Nanobody variants against a Flavobacteriales molybdenum transporter

The target was a molybdenum transporter from Flavobacteriales, possibly a single domain of it.

Target sequence: MNYKIKSRIWIEGTNGTYLAEGRITLLKEIMITGSISSAAKKMKMSYKKAWEIIDGMNKEAKNPVVIRVSGGKGGGGTQVTDEGIKMIKLFESLNKKCQQYLDKELKKVVF

Starting nanobody, numbered sequentially rather than by an antibody scheme: DVQLVESGGGLVQPGGSLRLSCAASESLVRLKVMAWYRQGPGEQRELVAVISSEGVTVYADSVKGRFTISRDNAKNMVYLLMSNLRPEDTAVYYCNRNRRSPWGQGTQVTVSS

Computed backbone of the complex, before any changes:
Amino acid sequence: MNYKIKSRIWIEGTNGTYLAEGRITLLKEIMITGSISSAAKKMKMSYKKAWEIIDGMNKEAKNPVVIRVSGGKGGGGTQVTDEGIKMIKLFESLNKKCQQYLDKELKKVVF
Amino acid sequence: DVQLVESGGGLVQPGGSLRLSCAASESLVRLKVMAWYRQGPGEQRELVAVISSEGVTVYADSVKGRFTISRDNAKNMVYLLMSNLRPEDTAVYYCNRNRRSPWGQGTQVTVSS
């Protein structure tokens, strides 16, 4: 019989949460839909909440993770930036490393 | 407008491989983030893979470990190497600059025995 350990991490910035699993999911849904409103609907959260999350991440970020692109020949919308892609990768890597560490430590535990 | 031309699709058996290509009419350096999307019959378009201007990649869970996105900025090309293909990968594949219009015509990938 083997036990499994589960974890949930997040990264705090100066004024609140910067990155967390749910926030990374929101960025991915914005990439899929091109809009904060549609992403929020898919995640079953209000537009106001989704906007506050995005605004909060942008304020904590070195560079904006999401920007608004005005309408034109290519169309307008909401876009995840190079910084946003980098943050998704960074968070997923840290989360994976954390889980790997916990899995290793669990093997040392005697129940 | 940026024109994006997808190619390389086809009919393959399960477990097979294909390499998709996307030719951009403008510099990829200026376009920055590029991505591959796919749309199956009667389905909404979904994100498959994304690559930043500096080569950082992120993949949908359904394709991790099987698909590789890459870019060649000198040739203005984006690629999607697909391996170990499954019937559920059957779709029209599109490349795009972070989900902005206009879209190309896409390239059909069909995985069937």

Every structure and every effect on binding described here came from computation, not from experiment.

The first variant was S52H+R97S. In the starting binder, S52 in CDR2 rested against target D82 and I85, while R97 in CDR3 only grazed target Q79. The pair seemed to diminish predicted affinity greatly. No reliable pose emerged, so the new contacts were unknown. Histidine may have been too bulky beside the target helix, but the mutations were not separated. The starting design remained the current lead.

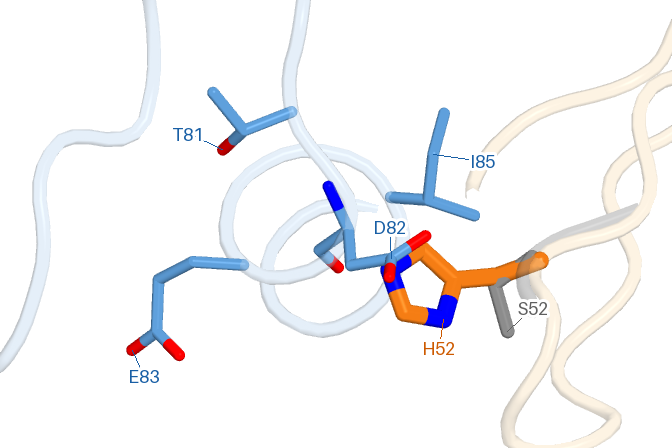
S52H laid onto the earlier design's pose, with the old side chain gray, the new one orange, and target T81, D82, E83 and I85 blue. Only one of the repeated predictions is pictured each time, with dashes for its possible hydrogen bonds; only those that persist from model to model count as bonds in the text.

V50I+S53F changed two CDR2 residues: V50 lay against target M31 and I85, and S53 hydrogen-bonded to target D82 through both backbone and side chain. The computed binding call was a loss. The pose shifted, I50 kept only M31, and F53 made no lasting contact. Binder K32 and E54 picked up target D82 and K89, respectively, but binder V33 and Y37 lost contacts. Phenylalanine cannot replace a hydroxyl's hydrogen bond, which plausibly contributed.

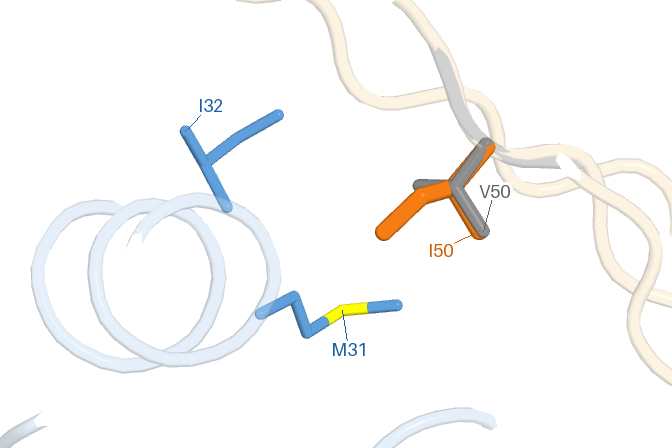
V50I near target M31 and I32, with the old binder laid onto the new pose.

R97D+N98P+R99Y rewrote part of CDR3. Binder R97 brushed target Q79, N98 touched Q79 and hydrogen-bonded to the target V80 backbone, and R99 touched target I32 and T33 while bonding to the I32 backbone. With these mutations, the binder was predicted to grip far more loosely than the current lead. It could not be placed with confidence. Proline restricts the backbone and lacks asparagine's hydrogen-bonding groups, though the charge reversal or the tyrosine could also have hurt.

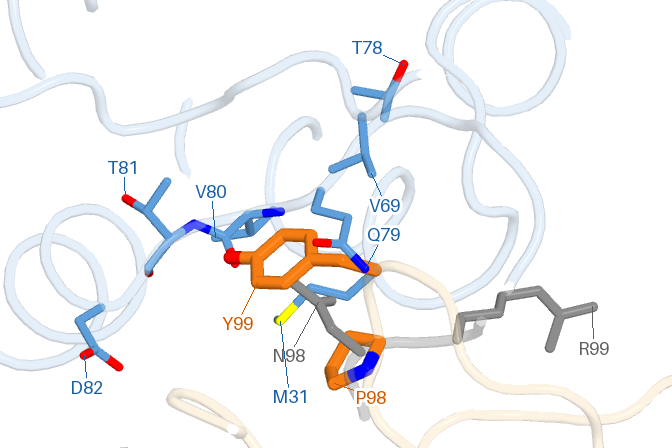
R99Y and N98P laid onto the earlier design's pose, near target M31, V69, Q79 and V80.

V58L lengthened a CDR2 side chain that touched target I88. Introducing it raised predicted binding. L58 reached target M31, I85 and K89 as well as I88, suggesting that leucine filled a largely nonpolar patch that valine was too short to cover. This variant became the current lead.

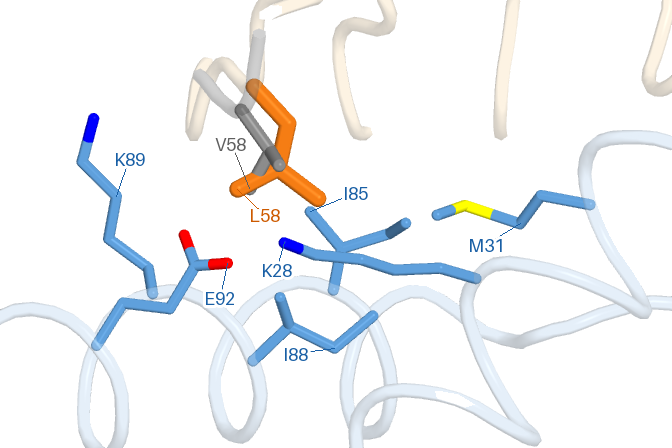
V58L among target M31, I85, I88 and K89.

V56S replaced a CDR2 valine that sat against target I85 and K89. It appeared to impair binding in the model. S56 only skimmed those residues, probably because a small polar side chain offered little surface to the isoleucine and the lysine's hydrocarbon stem. Valine was kept.

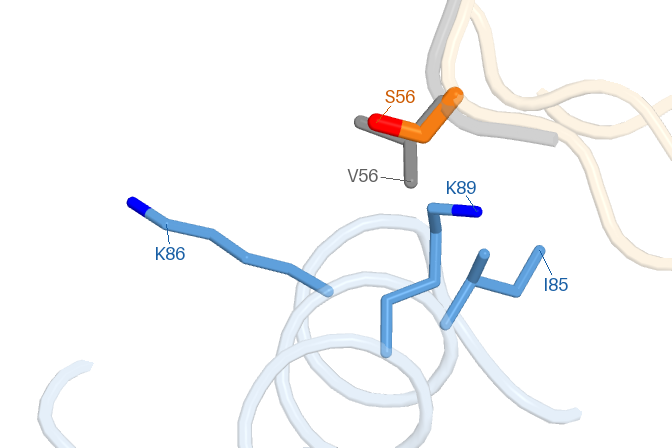
V56S beside target I85, K86 and K89.

T57E altered the next binder residue, whose backbone hydrogen-bonded to target K89. It seemed to leave predicted affinity intact. E57 kept that bond and gained no salt bridge to the lysine, so the useful contact apparently belonged to the main chain. The mutation was not carried forward.

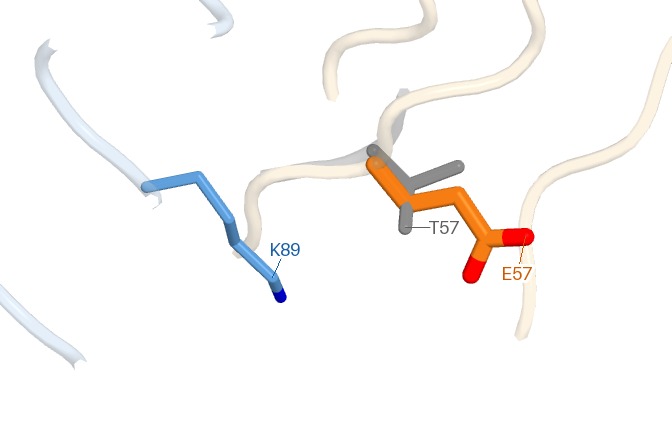
T57E beside target K89.

S53T+V56I+R99H spanned two loops. Binder S53 hydrogen-bonded to target D82, V56 touched target I85 and K89, and R99 bonded to the target I32 backbone and leaned on T33. The computed binding call was a large gain. T53 preserved the D82 bonds, I56 added target K86, and H99 kept arginine's contacts while adding target G34. The binder R97 backbone also gained a bond to target Q79, while S52 lost its contact with D82. Extra packing with hydrogen bonds preserved was a plausible cause, though no single mutation could be credited. All three entered the current lead.

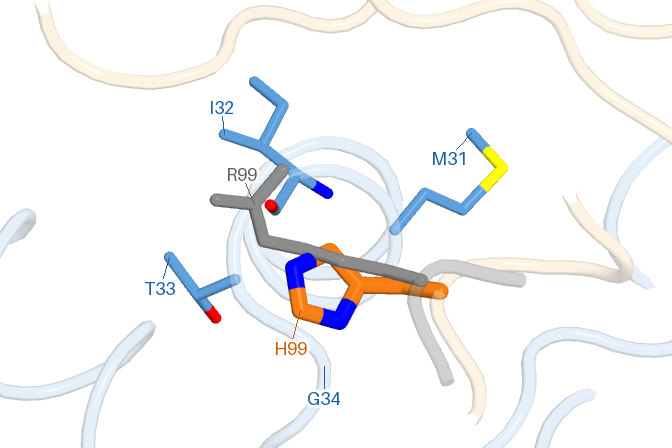
R99H beside target M31, I32, T33 and G34.

Next came K32N+T57W+R100Y. Binder K32 in CDR1 grazed target D82, T57 made its backbone bond to target K89, and R100 touched target V69 and bonded to the G75 backbone. Once mutated, the binder was expected to hold far more loosely than the current lead. N32 made only glancing contacts, W57 rested on K89 without the bond, and Y100 kept V69 but bonded to the target S70 backbone. Binder V33, L47 and S52 each lost a packing partner, although S52 regained D82. Bulky aromatics may have unsettled the fit.

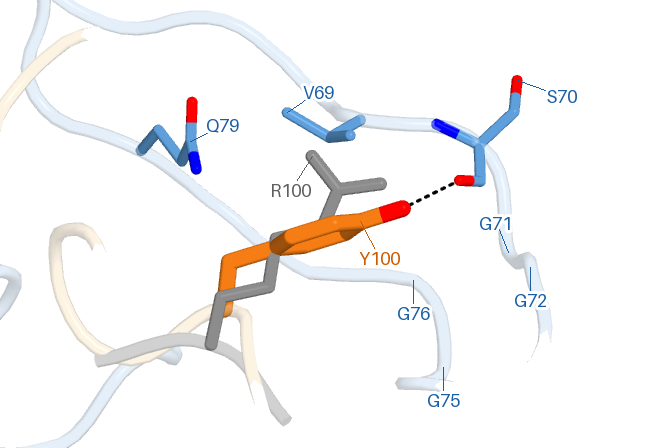
R100Y near target V69, S70, G75 and Q79.

V50I+L58A enlarged the binder residue against target M31 and I85 and shortened the one against target I85, I88 and K89. Introducing the pair sharply lowered predicted binding, and no dependable pose was found. Given leucine's advantage over valine, alanine probably left the nonpolar patch underfilled, although I50 may have shared the blame.

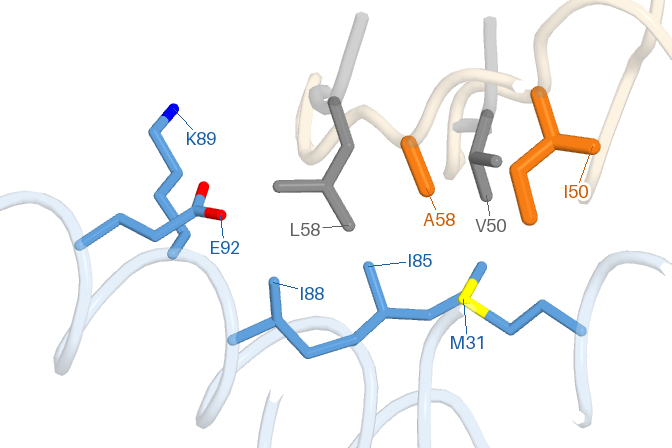
L58A and V50I near target M31, I85, I88 and K89.

T57A trimmed the binder residue whose backbone bonded to target K89. It appeared to have essentially no effect on modelled binding. A57 retained the bond and binder S52 regained target D82, with the threonine side chain again looking dispensable. The current lead kept T57.

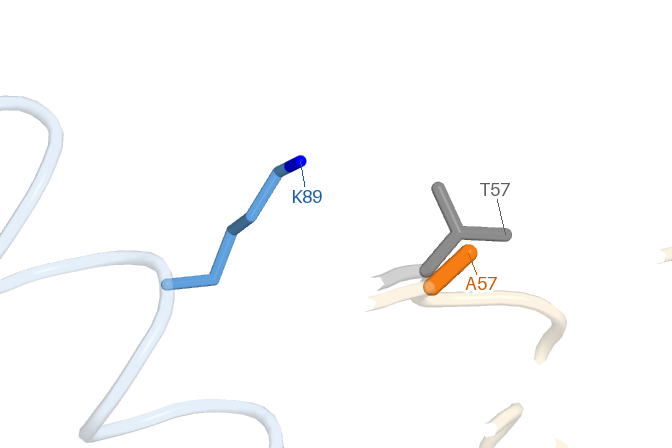
T57A beside target K89.

In V50L+I56V+S101P, the replaced residues were V50, against target M31 and I85, I56, against target I85, K86 and K89, and S101, just within reach of target G74. The combination seemed to diminish predicted affinity severely. L50 kept the same partners, V56 lost K86, and P101 had no stable contact. Binder V33, L47 and S52 came away from target T81, M31 and I85, respectively, with S52 touching D82 instead. Crowding at 50, reduced packing at 56 and a stiffer CDR3 were all possible causes.

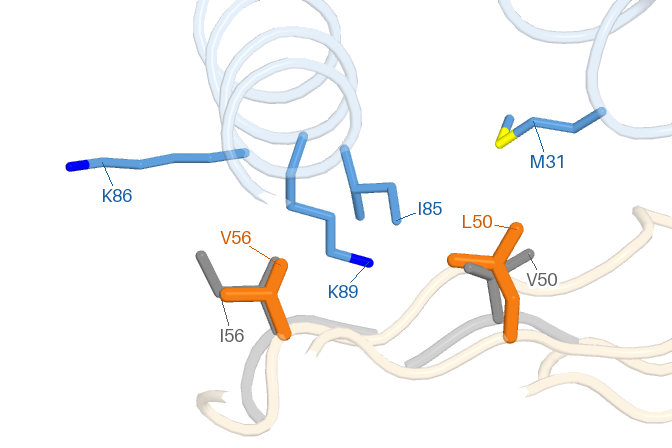
I56V and V50L near target M31, I85, K86 and K89.

T53N+L58E+S101N changed the threonine bonded to target D82, the leucine covering target I85, I88 and K89, and the serine grazing target G74. The computed binding call was a heavy loss. N53 kept only its backbone bond, E58 packed against I88 alone and lay close to target E92, and N101 settled against G74. Repulsion between the glutamates, lost nonpolar packing and the missing side-chain bond likely outweighed that added contact.

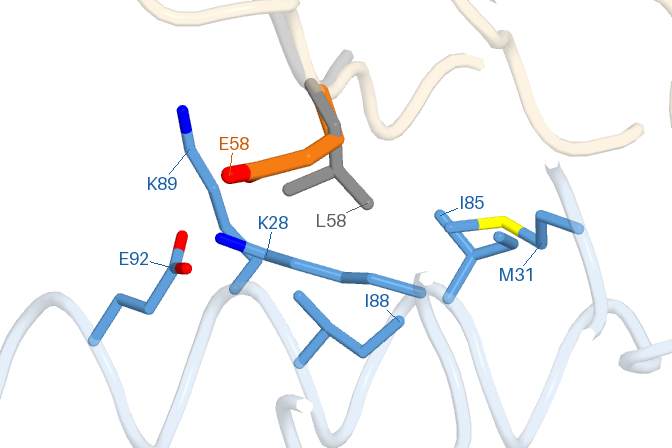
L58E near target I85, I88, K89 and E92.

T57A+N98Q involved binder T57, bonded through its backbone to target K89, and N98, which touched target Q79 and bonded to the V80 backbone. With both changes made, the binder was predicted to grip more tightly than the current lead. Both bonds survived, and Q98 now also packed against V80. Binder Y37 gained target I32 and H99 bonded to the target T33 backbone, while contacts with target G34 and G75 lapsed. Because T57A alone had been neutral, glutamine's longer reach was the likely source. This variant became the current lead.

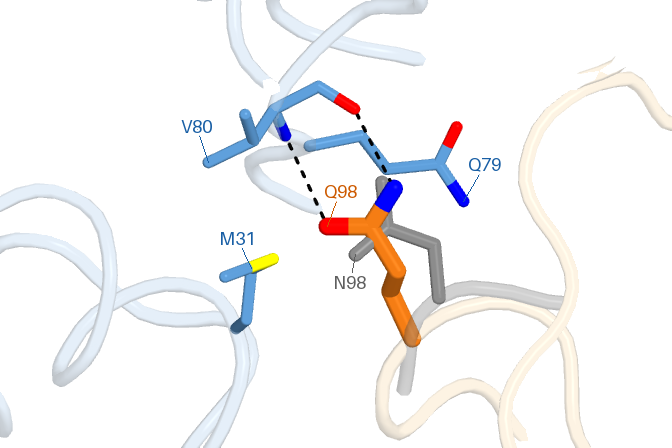
N98Q beside target M31, Q79 and V80.

R97S+H99W+R100W returned to CDR3, where the R97 backbone bonded to target Q79, H99 touched target T33 and bonded to its backbone, and R100 lay on target V69 and Q79. Introducing the three left predicted binding about the same. S97 kept its bond, W99 spread over target I32 to G34, and both tryptophan residues formed backbone bonds with the target's glycine-rich stretch around G74. The contacts did not explain why this broader interface brought no gain. The variant was not adopted.

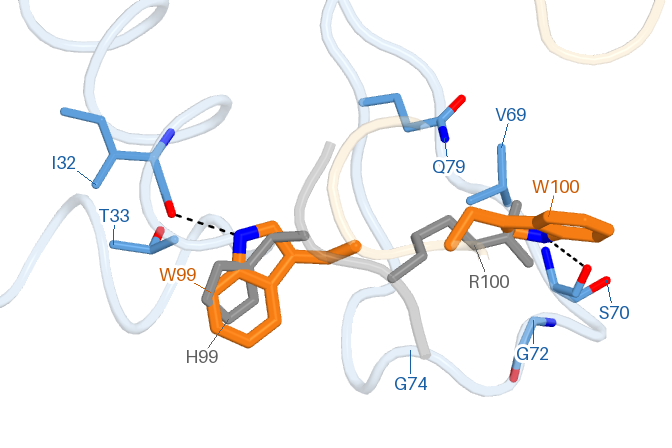
H99W and R100W near target I32, T33, V69, S70 and G74.

V33L+I56R changed binder V33 in CDR1, which touched target T81, D82 and I85, and I56, which touched target I85, K86 and K89. The pair appeared to impair modelled binding. L33 traded D82 for target V80, while R56 lost I85 and brought its positive charge close to K86. Repulsion and lost nonpolar contact offered a likely explanation, though L33 could not be ruled out.

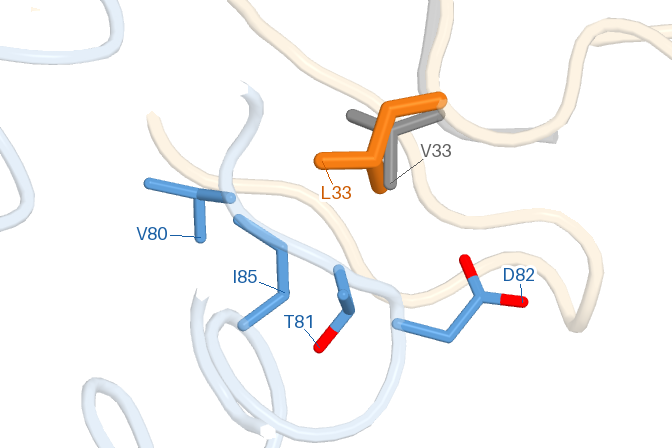
V33L beside target V80, T81, D82 and I85.

Q98I+H99I replaced the binder side chains that hydrogen-bonded to the backbones of target V80 and T33. The pair seemed to diminish predicted affinity. I98 touched target M31 and I99 covered target I32 to G34, but both bonds disappeared, as did the one from binder R97 to target Q79. Nonpolar packing apparently could not substitute for polar partners to the exposed backbone.

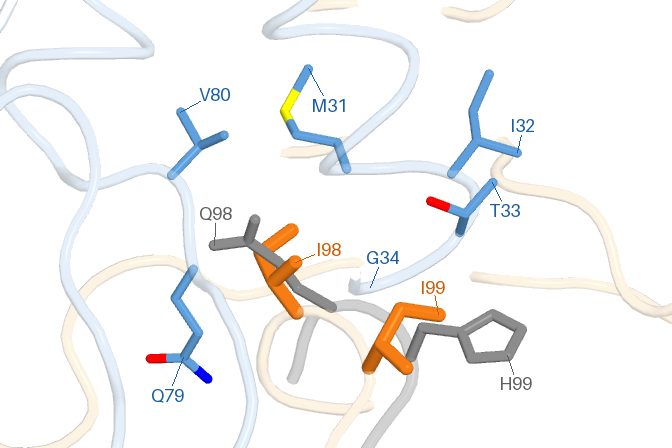
H99I and Q98I near target M31, I32, T33, G34, Q79 and V80.

V33A shortened the binder valine lying on target T81, D82 and I85. The computed binding call was no appreciable change. A33 only brushed D82 and I85, implying that valine's contacts had contributed little. The current lead retained V33.

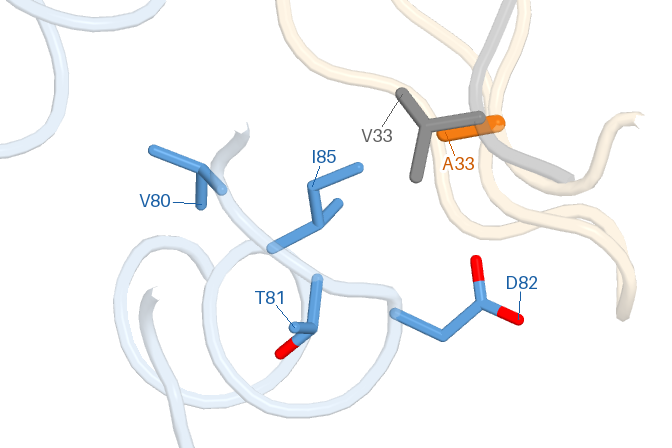
V33A beside target V80, T81, D82 and I85.

V33K+L58M+Q98R affected all three CDRs. Binder V33 touched target T81, D82 and I85, L58 covered target I85, I88 and K89, and Q98 engaged target Q79 and V80. Once these were changed, the binder was expected to grip far more loosely than the current lead. No trustworthy pose remained to explain why. Two long, positive side chains may have been hard to accommodate, and methionine's share was unknown.

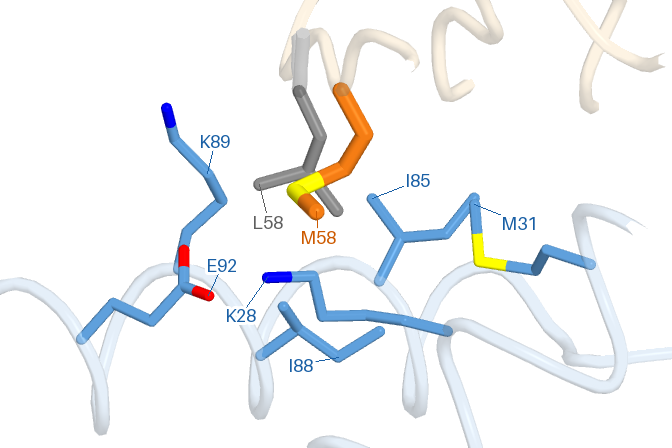
L58M near target M31, I85, I88 and K89.

K32G+S101L altered binder K32, which grazed target D82, and S101, which grazed target K73 and G74. Introducing the pair left predicted binding essentially intact. G32 had no persistent contact, L101 stayed marginal, and binder H99 moved its bond from the backbone of target T33 to that of I32. Both mutated positions seemed peripheral, and neither change was kept.

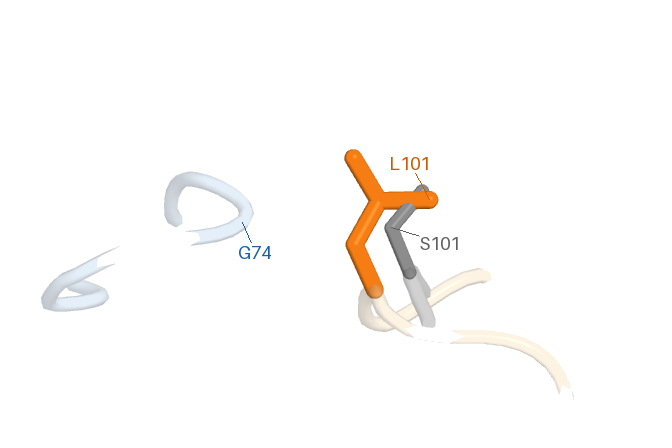
S101L beside target G74.

The best design overall carried S53T+V56I+T57A+V58L+N98Q+R99H. It was predicted to bind far better than the starting nanobody, with a confidently modelled interface.

Final sequence: DVQLVESGGGLVQPGGSLRLSCAASESLVRLKVMAWYRQGPGEQRELVAVISTEGIALYADSVKGRFTISRDNAKNMVYLLMSNLRPEDTAVYYCNRQHRSPWGQGTQVTVSS

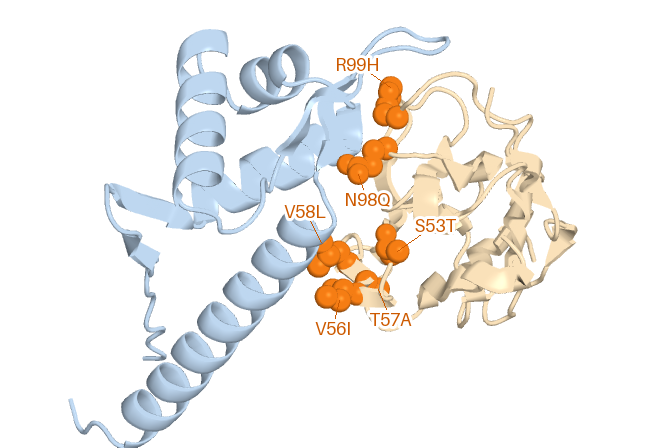
The whole final complex, with the target pale blue, the binder pale orange, and side chains that differ from the start as orange spheres.

Overall, the predictions favored a binder that laid medium-sized aliphatic side chains across target M31, I85, I88 and K89. Leucine at binder position 58 had the clearest support, and position 56 preferred a nonpolar residue, isoleucine in the best design. Valine was the safest choice at 50, although its larger replacements were only tried alongside other mutations. Framework residues Y37 and L47 completed the contact with target M31 and I32 but were never varied.

Around that patch, the predictions favored well-placed hydrogen bonds: a small hydroxyl side chain at binder 53 for target D82, glutamine at 98 for the target V80 backbone, and a donor such as histidine at 99 for the backbone of target I32 or T33. Binder positions 57 and 97 bonded through their main chains, and alanine was tolerated at 33 and 57.

The designs predicted to bind less well suggested avoiding small or polar residues at binder 56 and 58, a positive charge at 56 beside target K86, a negative charge at 58 beside target E92, extra bulk at 50 or 52, and the loss of hydrogen-bonding side chains at 53, 98 and 99. Most of these warnings rested on combined mutations. Adding contacts along the target's glycine-rich loop did not guarantee a predicted gain.